Interviewer: The target is 50S ribosomal protein L22 from Candidatus Tremblaya phenacola: MNTKVIYRCIQMSAQKVRSLSRGLNNVSASKATDILSFHKRKAACLLKRLIQSAVQNIVYIHSTNVTNLKIKAINVDKASSRLKPSPRAKGRVNYLEKQSCHVSIIIEVS

The starting design is a 74-residue helical minibinder: SELEELEKLLEKLERAEDIIMRAVMPIPIYIVMGAEGDPELQKKLKERIAKLSKILDEIEEMMEEVKEKIKELQ

The predicted pose of the binder on its target:
């Protein structure tokens, strides 16, 4: 049984999250968090927390054990980076893009 | 302008961080998935991750300094 958990508007580059997620397919949730724990980067800590949150949610909803959960897929979509131009000086517009993404974690419950 | 140059520098630093993270990611996967039963190899790989993590720390510090200067100019 596969359960999908979606996290929207995560303040992280989609590219960073994708690069971290590529090796995690079909890996148990516990091994995935172990792998991500070796990276002491903001993006890795963030993805680890998203996985842990999804696992806790699924354990609660499906009355199952965390050891029965496997990462089936992590899909990352670039969120709209419609950070408005910052109106600093009149007649001038500063652009400071803050990249964000949508992260979908598909977890197989065995 | 100074602001435009700082924004370009920030973009270059972000790109460098992404490249290094992509190069680093296979190492922890190998430690957890492929190097079970070779504790000496695991120790060497963990040391390599620690060195690369320090380089990433320096890049993030530079990025934060650049972000602060951008704030001051805005």
């Amino acid at each position: 049984m596969n359960t999908k958990v979606i996290y929207r508007c995560i303040q992280m580059s989609a590219q960073k999250v994708r690069s971290l997620s590529r090796g995690l397919n079909n890996v148990s949730a516990s091994k995935a968090t172990d792998i991500l724990s070796f990276h002491k980067r903001k993006a890795a800590c963030l993805l680890k927390r998203l996985i842990q949150s999804a696992v806790q949610n699924i354990v609660y909803i499906h009355s199952t054990n965390v050891t029965n959960l496997k990462i089936k897929a992590i899909n990352v979509d670039k969120a709209s980076s419609r950070l408005k131009p910052s109106p600093r000086a009149k007649g001038r517009v500063n652009y400071l893009e803050k990249q964000s993404c949508h992260v979908s974690i598909i977890i197989e419950v065995s | 302008s100074e602001l435009e140059e700082l924004e370009k520098l920030l973009e270059k630093l972000e790109r460098a961080e992404d490249i290094i993270m992509r190069a680093v990611m296979p190492i922890p996967i190998y430690i957890v998935m492929g190097a079970e039963g070779d504790p000496e190899l695991q120790k060497k790989l963990k040391e390599r991750i620690a060195k690369l993590s320090k380089i990433l720390d320096e890049i993030e510090e530079m990025m934060e300094e650049v972000k602060e200067k951008i704030k001051e100019l805005q």

What is the site like?

Designer: It combines positively charged target residues, including Lys16, Lys31 and Arg41, with greasy or aromatic ones such as Ile35, Phe38, His39 and Tyr95. All structures and binding effects here are computed, not measured. The starting design, our first baseline, cannot be placed reliably on the target.

Interviewer: Take binder Asp18 to Glu, Met21 to Ala, Ile49 to Met and Ser53 to Pro.

Designer: The calculation disfavors this variant. Neither version docks convincingly, so contacts offer no explanation, though proline may disrupt the second helix.

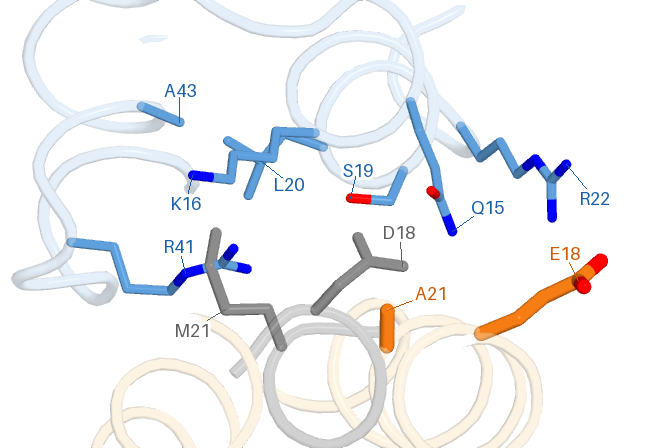
Met21 to Ala and Asp18 to Glu near target Lys16, Ser19 and Leu20, with old side chains gray, new ones orange and target residues blue. Here and below, any dashes link polar atoms that lie close in one sampled model; some don't hold up in repeat predictions, and the text doesn't count them.

Interviewer: What about Met33 to Ser and Leu56 to Lys?

Designer: They are predicted to be damaging. Placement remains uncertain, but trading two hydrophobic side chains for polar ones may remove useful packing surface.

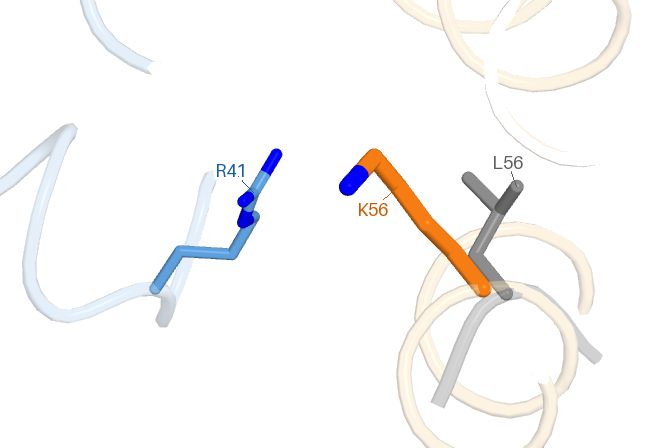
Leu56 to Lys near target Arg41, with the old binder superimposed on the new pose.

Interviewer: And Glu36 to Gln with Leu56 to Met?

Designer: These conservative substitutions are predicted to be tolerated, without benefit. There is still no dependable binding mode, and the baseline stays.

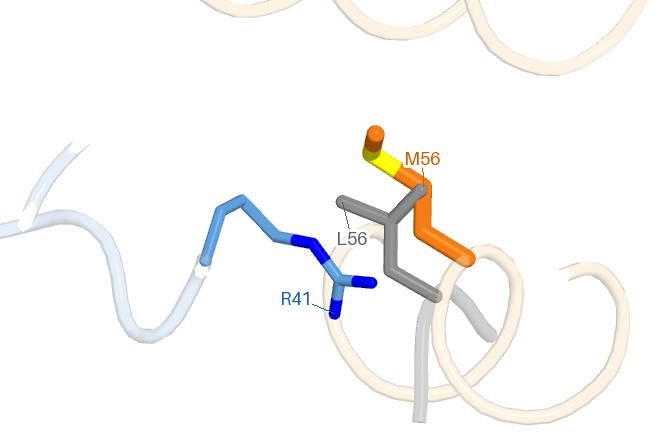
Leu56 to Met beside target Arg41.

Interviewer: How do Glu17 to Gln and Pro28 to Leu fare?

Designer: The calculation is indifferent. Leu28 rests against target Phe38 and His39, and Gln17 grazes target Lys16, but these contacts bring no clear gain, so neither substitution is kept.

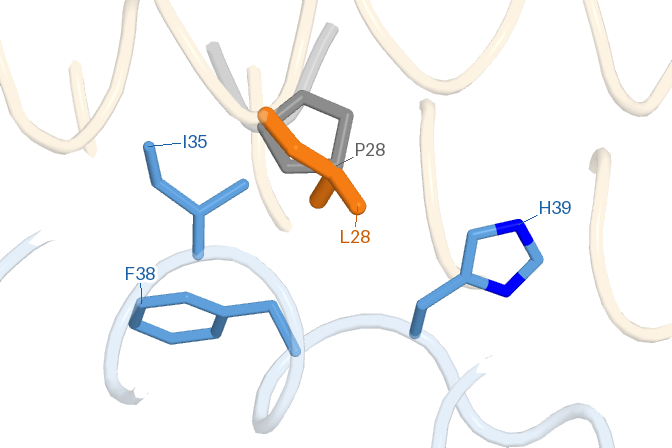
Pro28 to Leu near target Ile35, Phe38 and His39.

Interviewer: Suppose we take Glu14 to Tyr and Ser53 to Asp.

Designer: That is strongly favored by the calculation and becomes the baseline. A defined pose appears, with Tyr14 on the first helix against target Tyr95, and Asp53 on the second forming a salt bridge with target Arg41. Aromatic packing and charge pairing are both plausible contributors, but they arrive together.

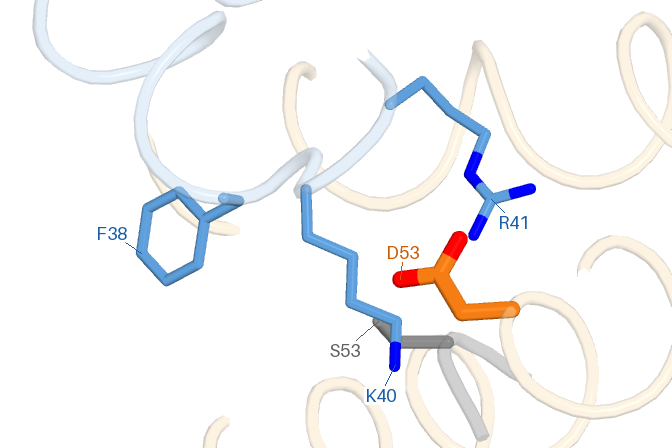
Ser53 to Asp near target Phe38, Lys40 and Arg41.

Interviewer: What happens with Glu17 to Trp and Leu56 to Tyr?

Designer: The pair is predicted to be severely damaging. Glu17 had a salt bridge to target Lys16, and Leu56 lay along target Arg41; now the pose is unreliable. Tryptophan cannot replace the charge, and either ring may crowd the interface.

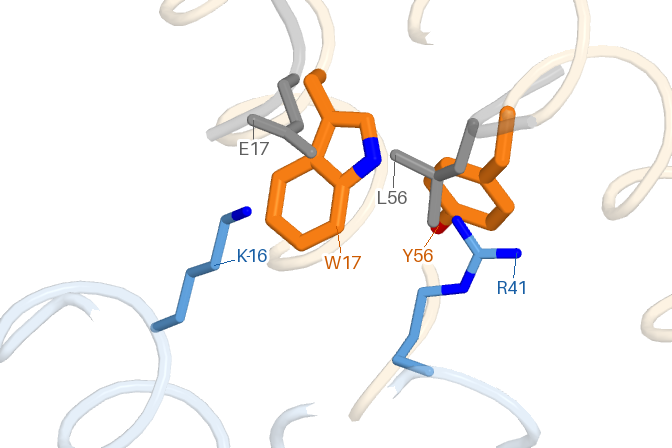
Glu17 to Trp and Leu56 to Tyr near target Lys16 and Arg41, with the variant superimposed on the earlier pose.

Interviewer: Consider Glu11 to Ala, Tyr14 to Arg, Pro28 to Gly and Ile31 to Arg.

Designer: The calculation strongly disfavors them, and docking becomes uncertain. In the baseline, Glu11 and Tyr14 meet target Tyr95, Pro28 covers target Ile35, Phe38 and His39, and Ile31 touches that Phe38. Glycine may loosen the helix, while extra positive charge may suit this basic target poorly.

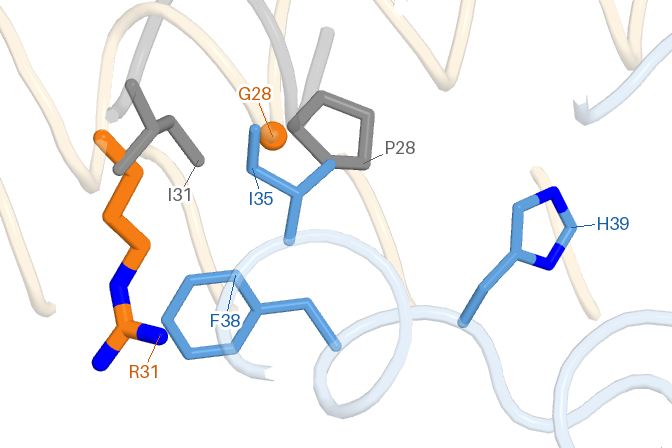
Pro28 to Gly and Ile31 to Arg near target Ile35, Phe38 and His39.

Interviewer: And Pro28 to Ala with Ile31 to Arg?

Designer: This variant is predicted to be advantageous, and both substitutions carry forward. Ala28 touches only target Ile35, while Arg31 preserves the contact with target Phe38. Binder Met21 gains packing with target Lys16 and a backbone hydrogen bond to target His39, although binder Lys46 leaves target Phe38. Alanine may give a more regular helix, and Arg31 alone seems unlikely to explain the previous result.

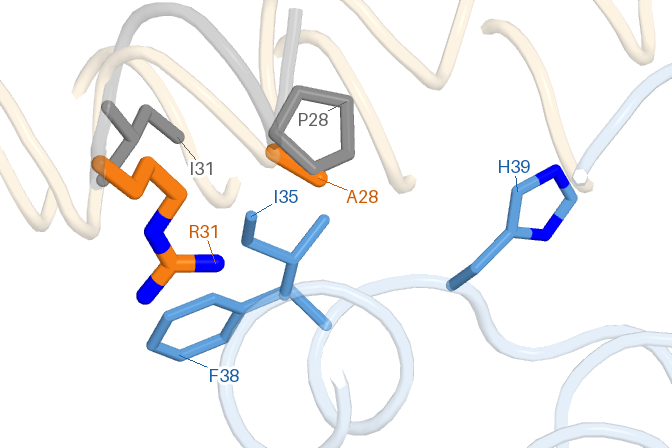
Pro28 to Ala and Ile31 to Arg beside target Ile35, Phe38 and His39.

Interviewer: What of Val24 to Gln, Pro26 to Ala, Ala28 to Asn and Met33 to His?

Designer: They are disfavored by the calculation. Gln24 only skims target His39, where valine packed, and His33 keeps target Lys31 but loses target Val27. Position 26 has no lasting contact either way. Asn28 gains a hydrogen bond to target His39, but binder Met21 loses its own, and binder Glu17 loses its salt bridge. Polar groups probably fit this largely hydrophobic patch poorly.

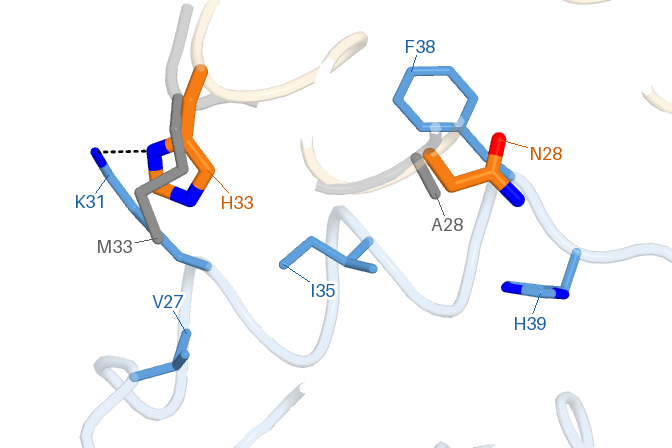
Ala28 to Asn and Met33 to His near target Val27, Lys31, Ile35 and His39.

Interviewer: Now Leu3 to Trp, Asp53 to Leu, Glu60 to Tyr and Ile70 to Met?

Designer: The prediction is that they are damaging. Asp53 and Glu60 both paired with target Arg41, and their uncharged replacements cannot. The binder shifts, putting Leu53 against target Phe38 and Tyr60 against target His39. Trp3 and Met70 add packing around target Leu96, apparently too little to compensate.

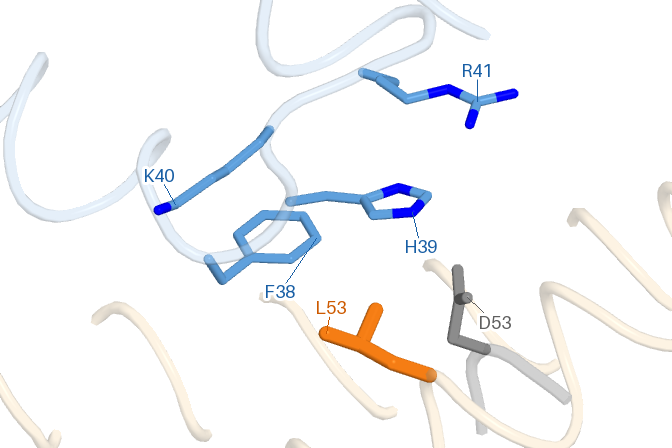
Asp53 to Leu near target Phe38, His39, Lys40 and Arg41.

Interviewer: How about Tyr14 to Glu, Arg31 to Ile, Glu58 to Ile and Lys69 to Arg?

Designer: They are predicted to be tolerated, leaving the baseline unchanged. Positions 14, 58 and 69 have no persistent contact in either version, and Ile31 meets target Phe38 as arginine does. Since this reverses two earlier substitutions, it suggests that Asp53 and Ala28 matter more than the partners they arrived with.

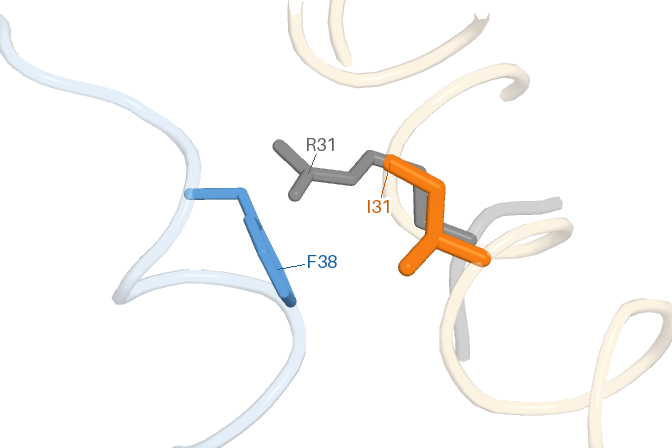
Arg31 to Ile beside target Phe38.

Interviewer: What do Asp57 to Glu and Glu60 to Asp do?

Designer: The calculation disfavors them heavily. Both original residues form salt bridges with target Arg41. Afterward, Glu57 merely leans on it, Asp60 switches to target Lys16, and binder Met21 loses its backbone hydrogen bond. The charge is unchanged, so side-chain reach probably matters.

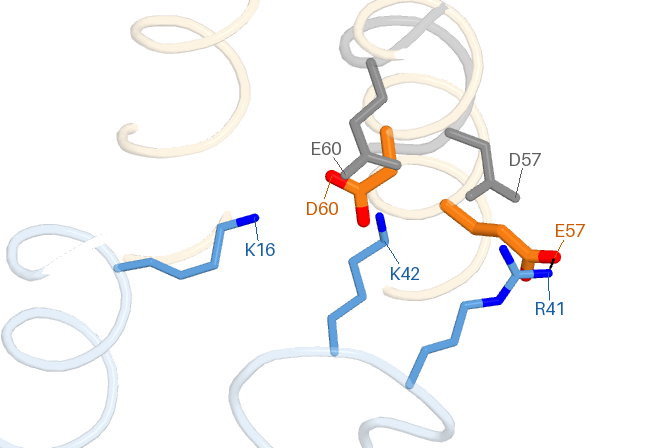
Glu60 to Asp and Asp57 to Glu near target Lys16, Arg41 and Lys42.

Interviewer: And Val24 to Leu with Asp53 to Arg?

Designer: Severe damage is predicted, and no trustworthy pose remains. Val24 sat against target His39, while Asp53 held target Arg41 through both a salt bridge and a backbone hydrogen bond. Arginine facing arginine probably repels, though leucine's different shape could contribute.

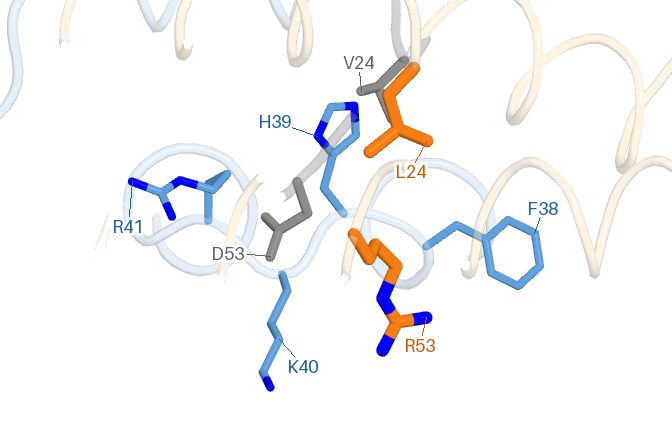
Asp53 to Arg and Val24 to Leu near target His39, Lys40 and Arg41.

Interviewer: Take Leu10 to Lys and Tyr14 to Gln.

Designer: This variant is strongly disfavored by the calculation. Leu10 packed against target Tyr95, whereas lysine finds no stable partner. Gln14 just brushes target Gln15, and binder Met21 loses its hold on target Lys16. Because position 14 accepted glutamate, the lost hydrophobic contact at 10 is the likelier cause.

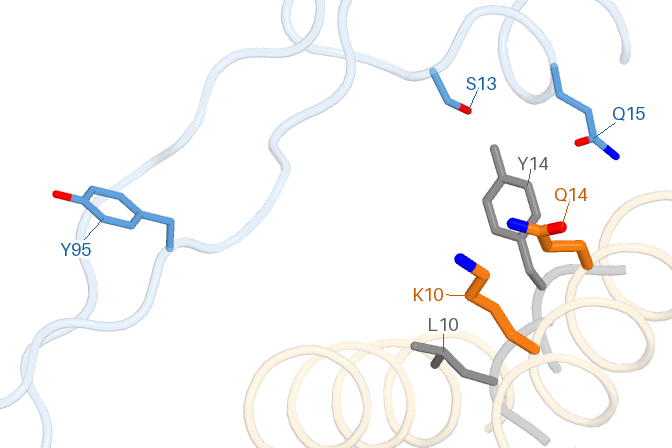
Tyr14 to Gln and Leu10 to Lys near target Ser13, Gln15 and Tyr95.

Interviewer: What about Val24 to Ile, Met33 to Phe, Pro39 to Glu and Lys71 to Arg?

Designer: Together they are predicted to be advantageous, giving a new baseline. The target partners stay the same: His39 for Ile24, Val27 and Lys31 for Phe33, Leu96 for Arg71, and none for Glu39. Contacts therefore don't explain the gain. Fuller hydrophobic packing or a steadier second helix might, but no substitution is isolated.

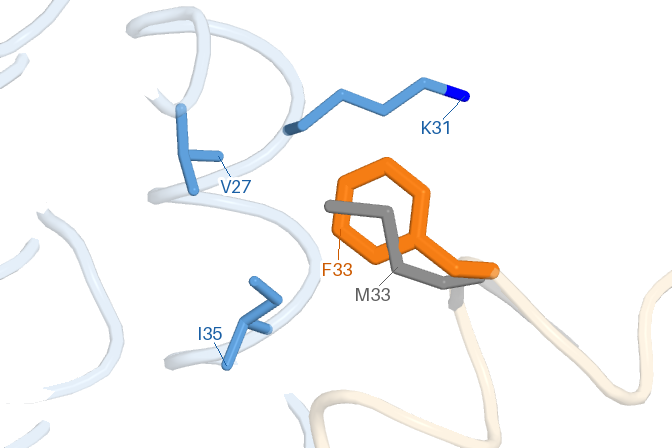
Met33 to Phe near target Val27, Lys31 and Ile35.

Interviewer: Consider Asp18 to Glu, Phe33 to Trp, Leu56 to Glu and Asp57 to Glu.

Designer: The calculation strongly disfavors these, and the binder's position becomes doubtful. Asp18 had a hydrogen bond to target Ser19, Phe33 covered target Val27 and Lys31, and Leu56 and Asp57 engaged target Arg41. Longer acids and a larger ring may misfit, and Leu56's hydrophobic surface is gone.

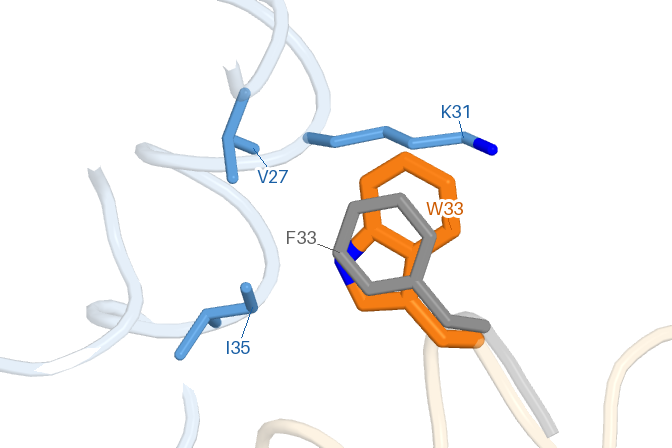
Phe33 to Trp near target Val27, Lys31 and Ile35.

Interviewer: And Ile24 to Gln with Ala28 to Asn?

Designer: They are predicted to be highly damaging. Nonpolar contacts with target His39 and Ile35 give way to an unresolved pose. Both amides also appeared in an earlier disfavored variant, supporting the inference that this patch prefers hydrocarbon.

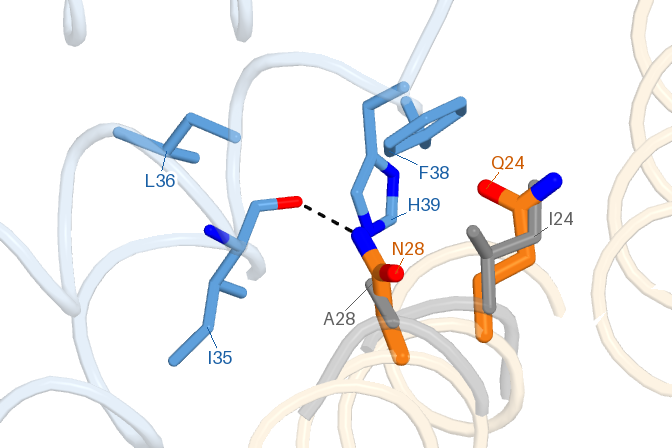
Ala28 to Asn and Ile24 to Gln near target Ile35, Leu36, Phe38 and His39.

Interviewer: Which design comes out best overall?

Designer: The one carrying Tyr14, Ile24, Ala28, Arg31, Phe33, Glu39, Asp53 and Arg71, which has a confidently modelled interface and is strongly favored over the start: SELEELEKLLEKLYRAEDIIMRAIMPIAIYRVFGAEGDEELQKKLKERIAKLDKILDEIEEMMEEVKEKIRELQ

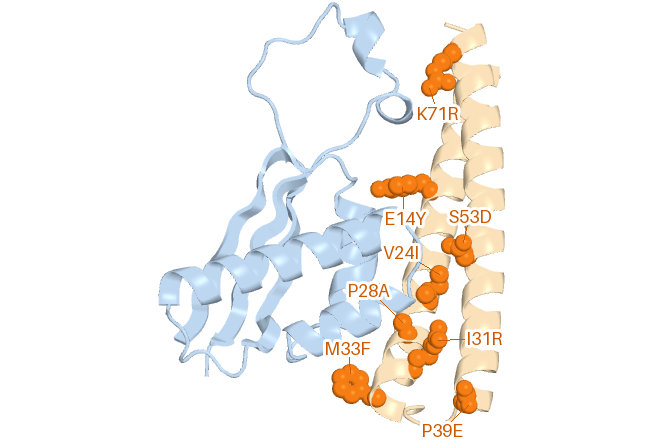
The final complex, with the target pale blue, the binder pale orange and side chains that differ from the start as orange spheres.

Interviewer: So what does this target want from a binder?

Designer: The predictions favor acids around target Arg41, specifically binder Asp53, Asp57 and Glu60, with hydrophobic Leu56 alongside. On the first helix, they favor keeping Glu17 paired with target Lys16, Asp18 bonded to target Ser19, and Leu10 against target Tyr95.

They also favor a nonpolar face, made of binder Met21, Ile24, Met25, Ala28, Ile29, Val32 and Phe33, over the target's Leu20, Val27, Ile35, Phe38 and His39. Binder positions 14 and 31 appear more forgiving.

Although the substitutions came in groups, the predictions argue against polar residues at 10, 24, 28 and 33, against removing or reversing the charge at 53, and against exchanging aspartate and glutamate at 57 and 60.